The starting design was a nanobody that sat with all three of its binding loops against the strands and adjoining loops of its target, a translation elongation factor EFTu-like domain-containing protein. The structures were computed, as were all effects on binding, and none of this was tested at the bench.

Here is the target sequence: MEEEIGVVMHYFTKIGVAVVKIERGSLKVGDKIHIRGHTTDFTQLVESMQVEHEPIQEATPGQSIGLKVVERVREGDKVYKIIE

And here is the starting nanobody: EVQLQASGGGLVQAGGSLRLSCAASGRISEIEEMAWFRQAPGKEREFVTAIYWKVPISSYTDSVKGRFTISRDNAKNTVYLEMNSLKPEDTAVYYCATRNEVSFYGPFKPENADYWGQGTQVTVSS

A model of the two together, with the target as the first chain:
């Protein structure tokens, strides 16, 4: 079961970091996510998130976060939280 | 090469407002983040606010939150700093700077800047 929680706004290629706007729900370090888009389809654990370059444990709607990702993402890709 | 032209400084009374501008030219497509720093007499240059170049996400040092607003005009390649409710402690030379690479953790520090604009003086009288 998956909940759409956000959208990719930008990707910092050199450090492998997505900027993700959280639109609903929440995202915590340790959660499992599925990132999907036109050219994008993978899952990963949330290992590291940041706001204003400082580590955070949980992200909530309205925040735009830096999220380390294991594969390239593109603007407009959707981020789903996997709920088990 | 990136050239940065900062302007808009001046003398204002406490409680007043100013708008600073930083116009970028040159190889601007490589910019990832632009920031304002300030340096008061006898102090080190300190972070004020930053905005990502390609997505309008901003950050602020605590002392200016709610009073300062950073924005970008994509058509003019110009970043603005709207400074409201100015206080004497905001008196400083304000510098804009850019970097081509962001770090995951840690603030945008002066040593991380790839390019600097000339400073513009802001003086807030009591």
């Amino acid at each position: 079961m998956e909940e759409e929680i956000g959208v990719v706004m930008h990707y910092f290629t050199k450090i492998g970091v997505a900027v993700v706007k959280i639109e609903r729900g929440s995202l915590k370090v340790g959660d499992k996510i599925h990132i999907r888009g036109h050219t994008t389809d993978f899952t990963q654990l949330v290992e590291s998130m940041q706001v204003e370059h400082e580590p955070i444990q949980e992200a909530t709607p309205g925040q735009s976060i830096g999220l380390k990702v294991v594969e390239r993402v593109r603007e407009g890709d959707k981020v789903y939280k996997i709920i088990e | 090469e990136v050239q940065l032209q900062a302007s808009g400084g001046g003398l204002v009374q406490a409680g007043g407002s100013l708008r600073l501008s930083c116009a970028a030219s040159g190889r601007i497509s490589e910019i990832e983040e632009m920031a304002w720093f300030r340096q008061a007499p006898g102090k080190e240059r300190e972070f004020v606010t930053a905005i990502y170049w390609k997505v309008p996400i901003s950050s602020y040092t605590d002392s200016v939150k709610g009073r300062f607003t950073i924005s970008r005009d994509n058509a003019k390649n110009t970043v603005y700093l709207e400074m409201n409710s100015l206080k004497p402690e905001d008196t400083a030379v304000y510098y804009c700077a850019t970097r081509n690479e962001v770090s995951f953790y840690g603030p945008f520090k002066p040593e991380n800047a790839d390019y600097w604009g000339q400073g513009t003086q802001v003086t807030v009288s009591s």

Numbering runs sequentially along each chain, without an antibody scheme. In the binder's CDR3, Phe104 lay across target Val17, Ser48, Met49, Gln50, Gly66 and Lys68, and its neighbor Tyr105 rested against target Gln50, Glu54 and Pro55. Binder Ser103 and Gly106 made backbone hydrogen bonds with target His53. CDR1 reached the target's His10 and Phe12, as did CDR2, which also met target Glu52 and Ser64. Each round modified the best design so far, which I'll call the baseline.

The first round changed binder arginine 99 to lysine, in CDR3, and predicted binding was weaker. Arg99 had only grazed target His53, and the lysine made no consistent contact. Elsewhere, binder Glu32 lost target His10 and Phe12, and Glu101 stopped packing against target Lys14, although Val102 gained target Ile15. Keeping the positive charge was apparently not enough.

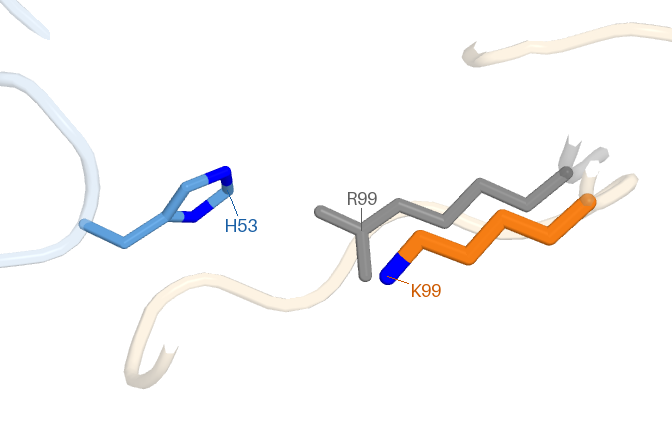
Arginine 99 to lysine beside target His53, with the old side chain in gray, the new one in orange and target residues in blue. Dashes in these pictures mark polar contacts in a single prediction; a bond that most other predictions lack is treated as absent in the text.

Round two took tyrosine 105 to tryptophan in the same loop, giving what was expected to be a far weaker binder. The tyrosine had fitted against target Gln50, Glu54 and Pro55, but now the nanobody could not be placed reliably. The larger ring may not have suited that surface.

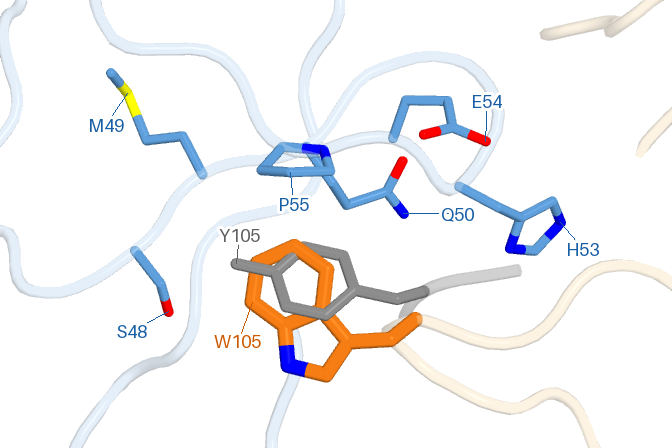
Tyrosine 105 to tryptophan, with target residues including Gln50, Glu54 and Pro55.

Next door in CDR3, round three changed phenylalanine 104 to histidine. Predicted binding was much weaker, and no trustworthy arrangement of the complex emerged. Histidine is smaller and more polar, so it was probably a poor substitute for a hydrophobic ring spread over the target's strands.

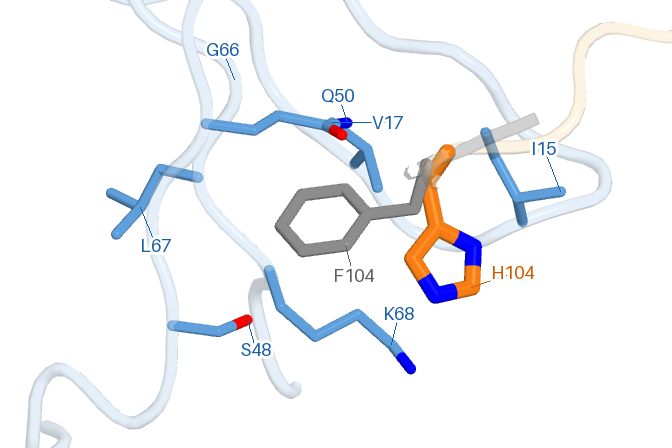
Phenylalanine 104 to histidine, near target Val17, Gln50, Gly66 and Lys68.

Round four paired lysine 54 to leucine in CDR2 with tyrosine 105 to serine in CDR3, and predicted binding was far weaker. The lysine had leaned on target His10, and the tyrosine on the patch around target Pro55. With both replaced, the binder's position was uncertain. Losing the ring was a plausible cause, but the two effects could not be separated.

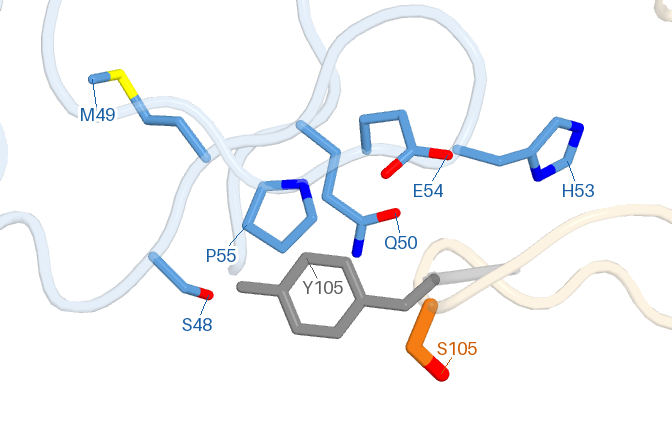
Tyrosine 105 to serine, with target Gln50, Glu54, Pro55 and their neighbors.

In round five, serine 58 to alanine in CDR2 came with proline 107 to arginine in CDR3. This design was expected to be a stronger binder and became the baseline. Neither old residue had held a steady contact, whereas Ala58 brushed target Glu52 and Arg107 brushed target His53. Binder Tyr52 gained a hydrogen bond to that histidine, while Glu32 lost its bond to target His10. The benefit may have been indirect, and neither change could be credited alone.

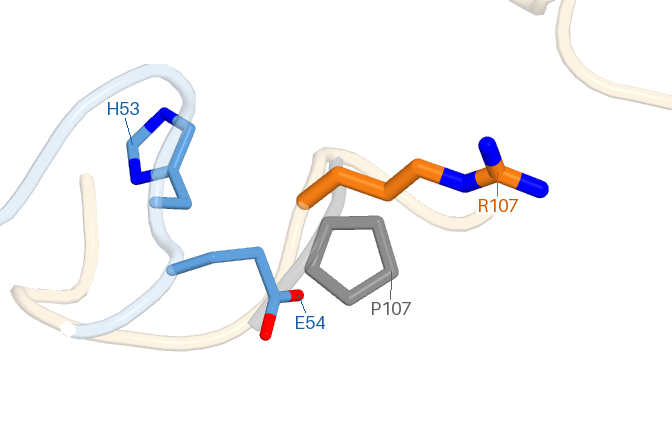
Proline 107 to arginine, beside target His53 and Glu54.

Round six shortened a CDR1 side chain, glutamate 32 to aspartate, and predicted binding was stronger, so the change was kept. Both residues lay against target Phe12. Around them, binder Tyr52 gained packing with target Val19 and lost its hydrogen bond to target His53. Binder Asn100 gained a backbone hydrogen bond to target Lys14, while Glu101 lost its salt bridge to that lysine. The same charge on a shorter arm perhaps let the loops settle differently.

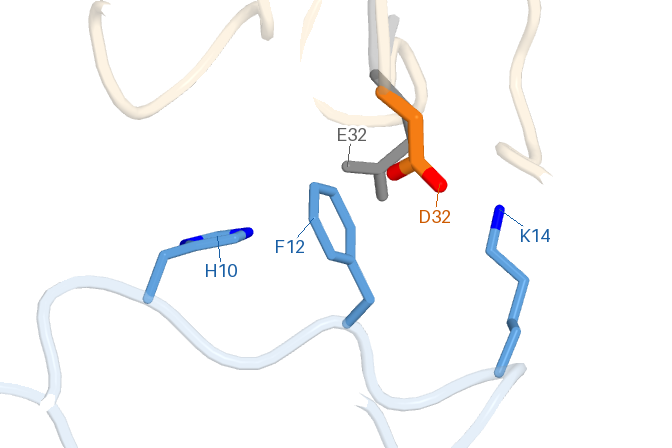
Glutamate 32 to aspartate, with target His10, Phe12 and Lys14.

With phenylalanine 104 to isoleucine, in round seven, predicted binding was far weaker. In the baseline, this CDR3 residue covered its original patch plus target Leu67, with backbone hydrogen bonds to target Gln50 and His53. The variant had no dependable placement. Since histidine had also fared badly, the site seemed to need a side chain both flat and hydrophobic.

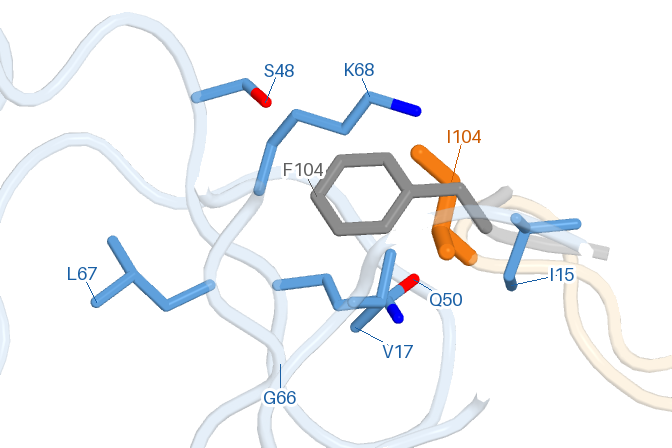
Phenylalanine 104 to isoleucine, near target Val17, Gln50, Leu67 and Lys68.

Round eight changed arginine 99 to tryptophan in CDR3, and the result was expected to be a much weaker binder. The light touch on target His53 disappeared. Binder Arg107 and Phe108 now pressed against that histidine in place of Tyr52, and Phe104 lost target Leu67 and its backbone bond to target Gln50. Together with the lysine result, this suggested that Arg99 helped organize the surrounding loops.

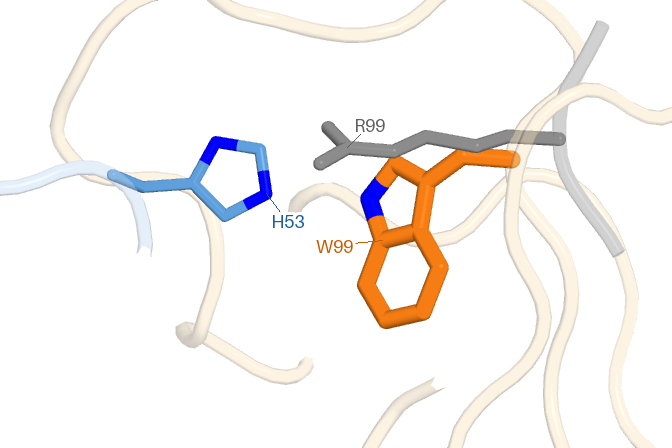
Arginine 99 to tryptophan, beside target His53.

Isoleucine 57 to valine, in CDR2, made predicted binding stronger in round nine and joined the baseline. The valine kept the isoleucine's contact with target Ser64, and nearby binder Val55 now reached target Val19. Trimming a single carbon may have let the loop lie closer to the strands.

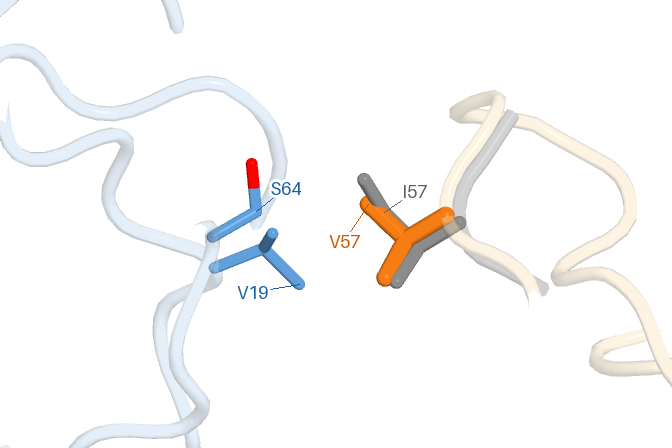
Isoleucine 57 to valine, with target Val19 and Ser64.

Round ten changed serine 103 to valine in CDR3 and left predicted binding about the same, so the serine stayed. Both residues made the backbone hydrogen bond to target His53, which suggested that the serine's hydroxyl contributed little.

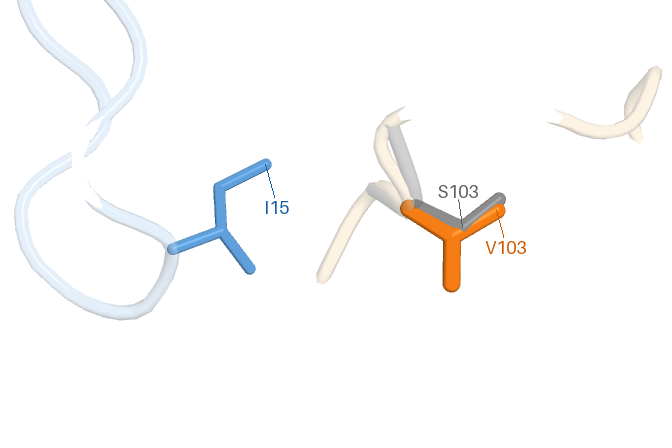
Serine 103 to valine, near target Ile15.

Arginine 107 to threonine followed in round eleven, with predicted binding essentially unchanged, and the baseline kept its arginine. Either residue at this CDR3 position merely skimmed target His53. The gain in round five therefore probably did not depend on a positive charge here.

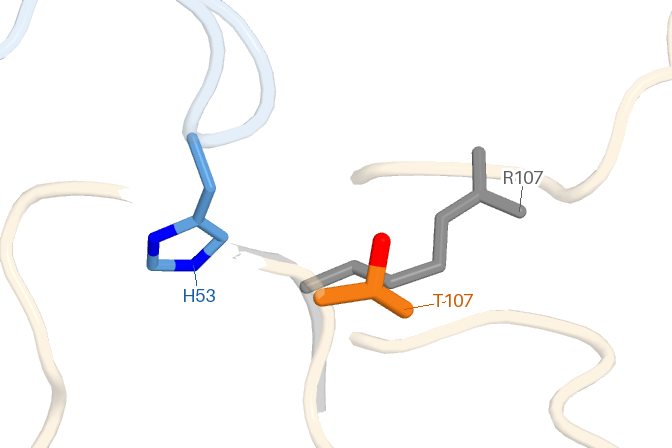
Arginine 107 to threonine, beside target His53.

Round twelve took glutamate 33 to aspartate in CDR1. Predicted binding was far weaker. Glu33 had made a hydrogen bond to target His53, and the aspartate scarcely reached that residue, presumably because it was too short. The very substitution that had helped at binder position 32 was costly one place along.

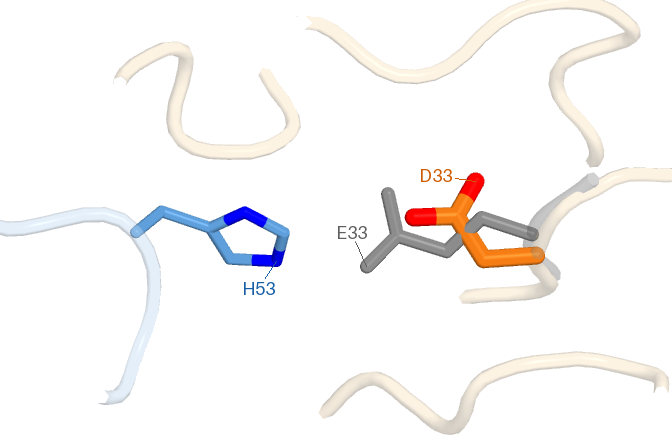
Glutamate 33 to aspartate, beside target His53.

Round thirteen combined valine 102 to proline with tyrosine 105 to phenylalanine, both in CDR3, for what was expected to be a far weaker binder. The proline kept target Phe12 and added target Lys14 and Ile15, and the phenylalanine kept the tyrosine's partners. However, binder Asp32, Tyr52 and Glu101 came away from target Phe12, Val19 and Lys14, respectively, though Tyr52 regained its hydrogen bond to target His53. Proline's rigid backbone, the missing hydroxyl or both could have been responsible.

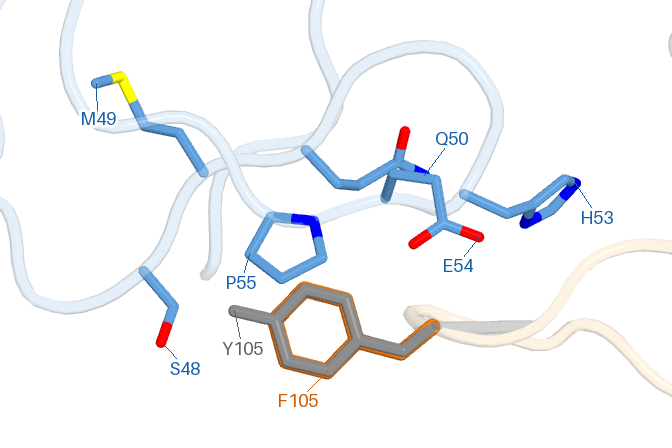
Tyrosine 105 to phenylalanine, with target residues including Gln50, Glu54 and Pro55.

In CDR2, round fourteen changed valine 57 to leucine and serine 59 to threonine, and predicted binding was much weaker. The new residues still met target Ser64 and Glu52, respectively. But binder Tyr52 lost target Val19 and exchanged its hydrogen bond to target Gln50 for one to His53, while framework Tyr60 lost its backbone bond to target Glu52. Extra bulk at either position may have displaced this stretch of the binder.

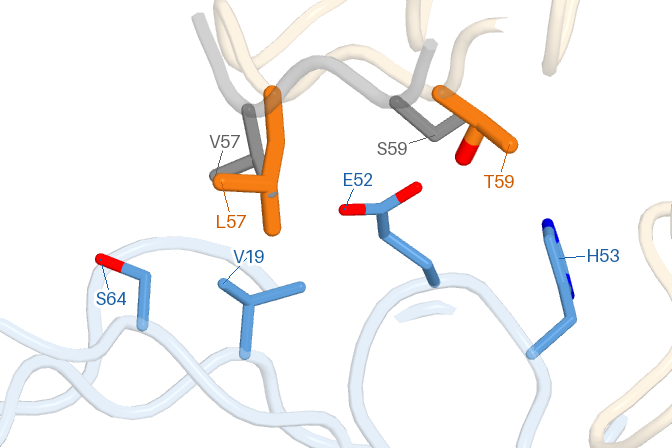
Valine 57 to leucine and serine 59 to threonine, with target Val19, Glu52, His53 and Ser64.

After tyrosine 105 to glutamine, in round fifteen, the design was expected to be a far weaker binder. Where the CDR3 ring had covered target Gln50, Glu54 and Pro55, the glutamine found no lasting partner, and binder Phe104 also lost target Leu67. A flexible polar chain apparently could not replace the ring's broad face.

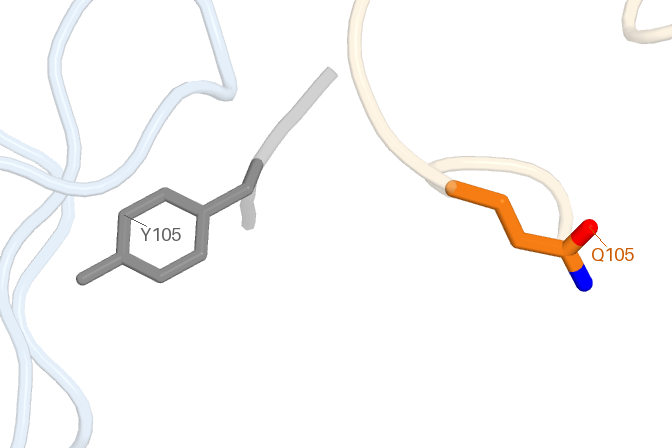
Tyrosine 105 to glutamine, with the old binder overlaid on the new pose and no target residue close enough to draw.

Round sixteen changed glycine 106 to threonine in CDR3, and predicted binding was weaker. The glycine's backbone had been hydrogen bonded to the backbone of target His53, whereas the threonine made only glancing contact. Glycine can adopt angles that branched residues resist, and the bond may have relied on that freedom.

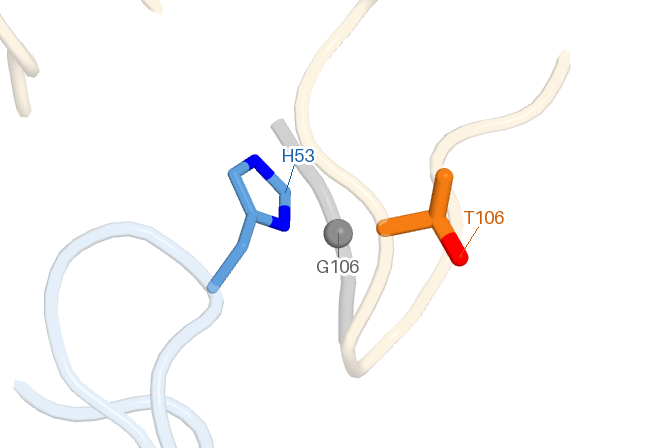
Glycine 106 to threonine, beside target His53.

Serine 103 to arginine, also in CDR3, gave weaker predicted binding in round seventeen. The backbone bond to target His53 was lost, with no stable contact to replace it. Since valine had been tolerated, the arginine's length or charge was the likely problem.

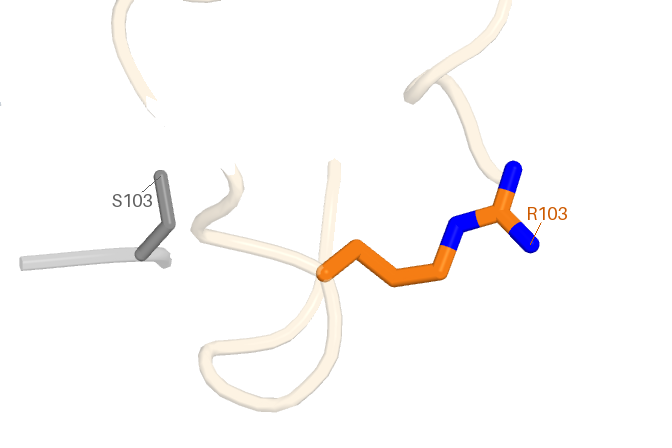
Serine 103 to arginine, with the old binder superimposed on the new pose and no target residue near enough to show.

The best design overall was thus the baseline from round nine, which was expected to be a far stronger binder than the starting nanobody and had a confidently modeled interface. It carried glutamate 32 to aspartate, isoleucine 57 to valine, serine 58 to alanine and proline 107 to arginine.

Here is its sequence: EVQLQASGGGLVQAGGSLRLSCAASGRISEIDEMAWFRQAPGKEREFVTAIYWKVPVASYTDSVKGRFTISRDNAKNTVYLEMNSLKPEDTAVYYCATRNEVSFYGRFKPENADYWGQGTQVTVSS

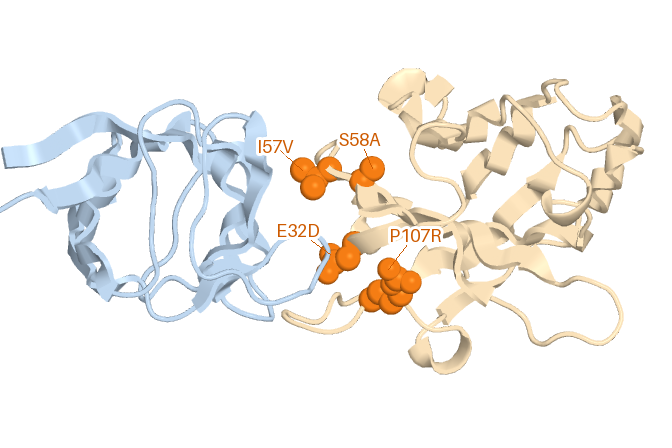
The whole final complex, with the target in pale blue, the binder in pale orange and the side chains that differ from the start as orange spheres.

So what did this target want from a binder? The predictions favored a CDR3 with phenylalanine at 104 on the target's strands and tyrosine at 105 against target Gln50, Glu54 and Pro55. Around target His53, they favored hydrogen bonds from a full-length glutamate at binder position 33, a small residue such as serine or valine at 103, and glycine at 106. They also preferred arginine at 99, despite its slight contact.

The predicted gains came from shorter binder side chains, aspartate at 32 against target Phe12 and valine at 57 against target Ser64, and from the paired changes at 58 and 107, where threonine served as well as arginine. They argued against replacing either of the two CDR3 rings at 104 and 105, shortening Glu33, putting a long charged chain at 103, or enlarging 57 and 59 together.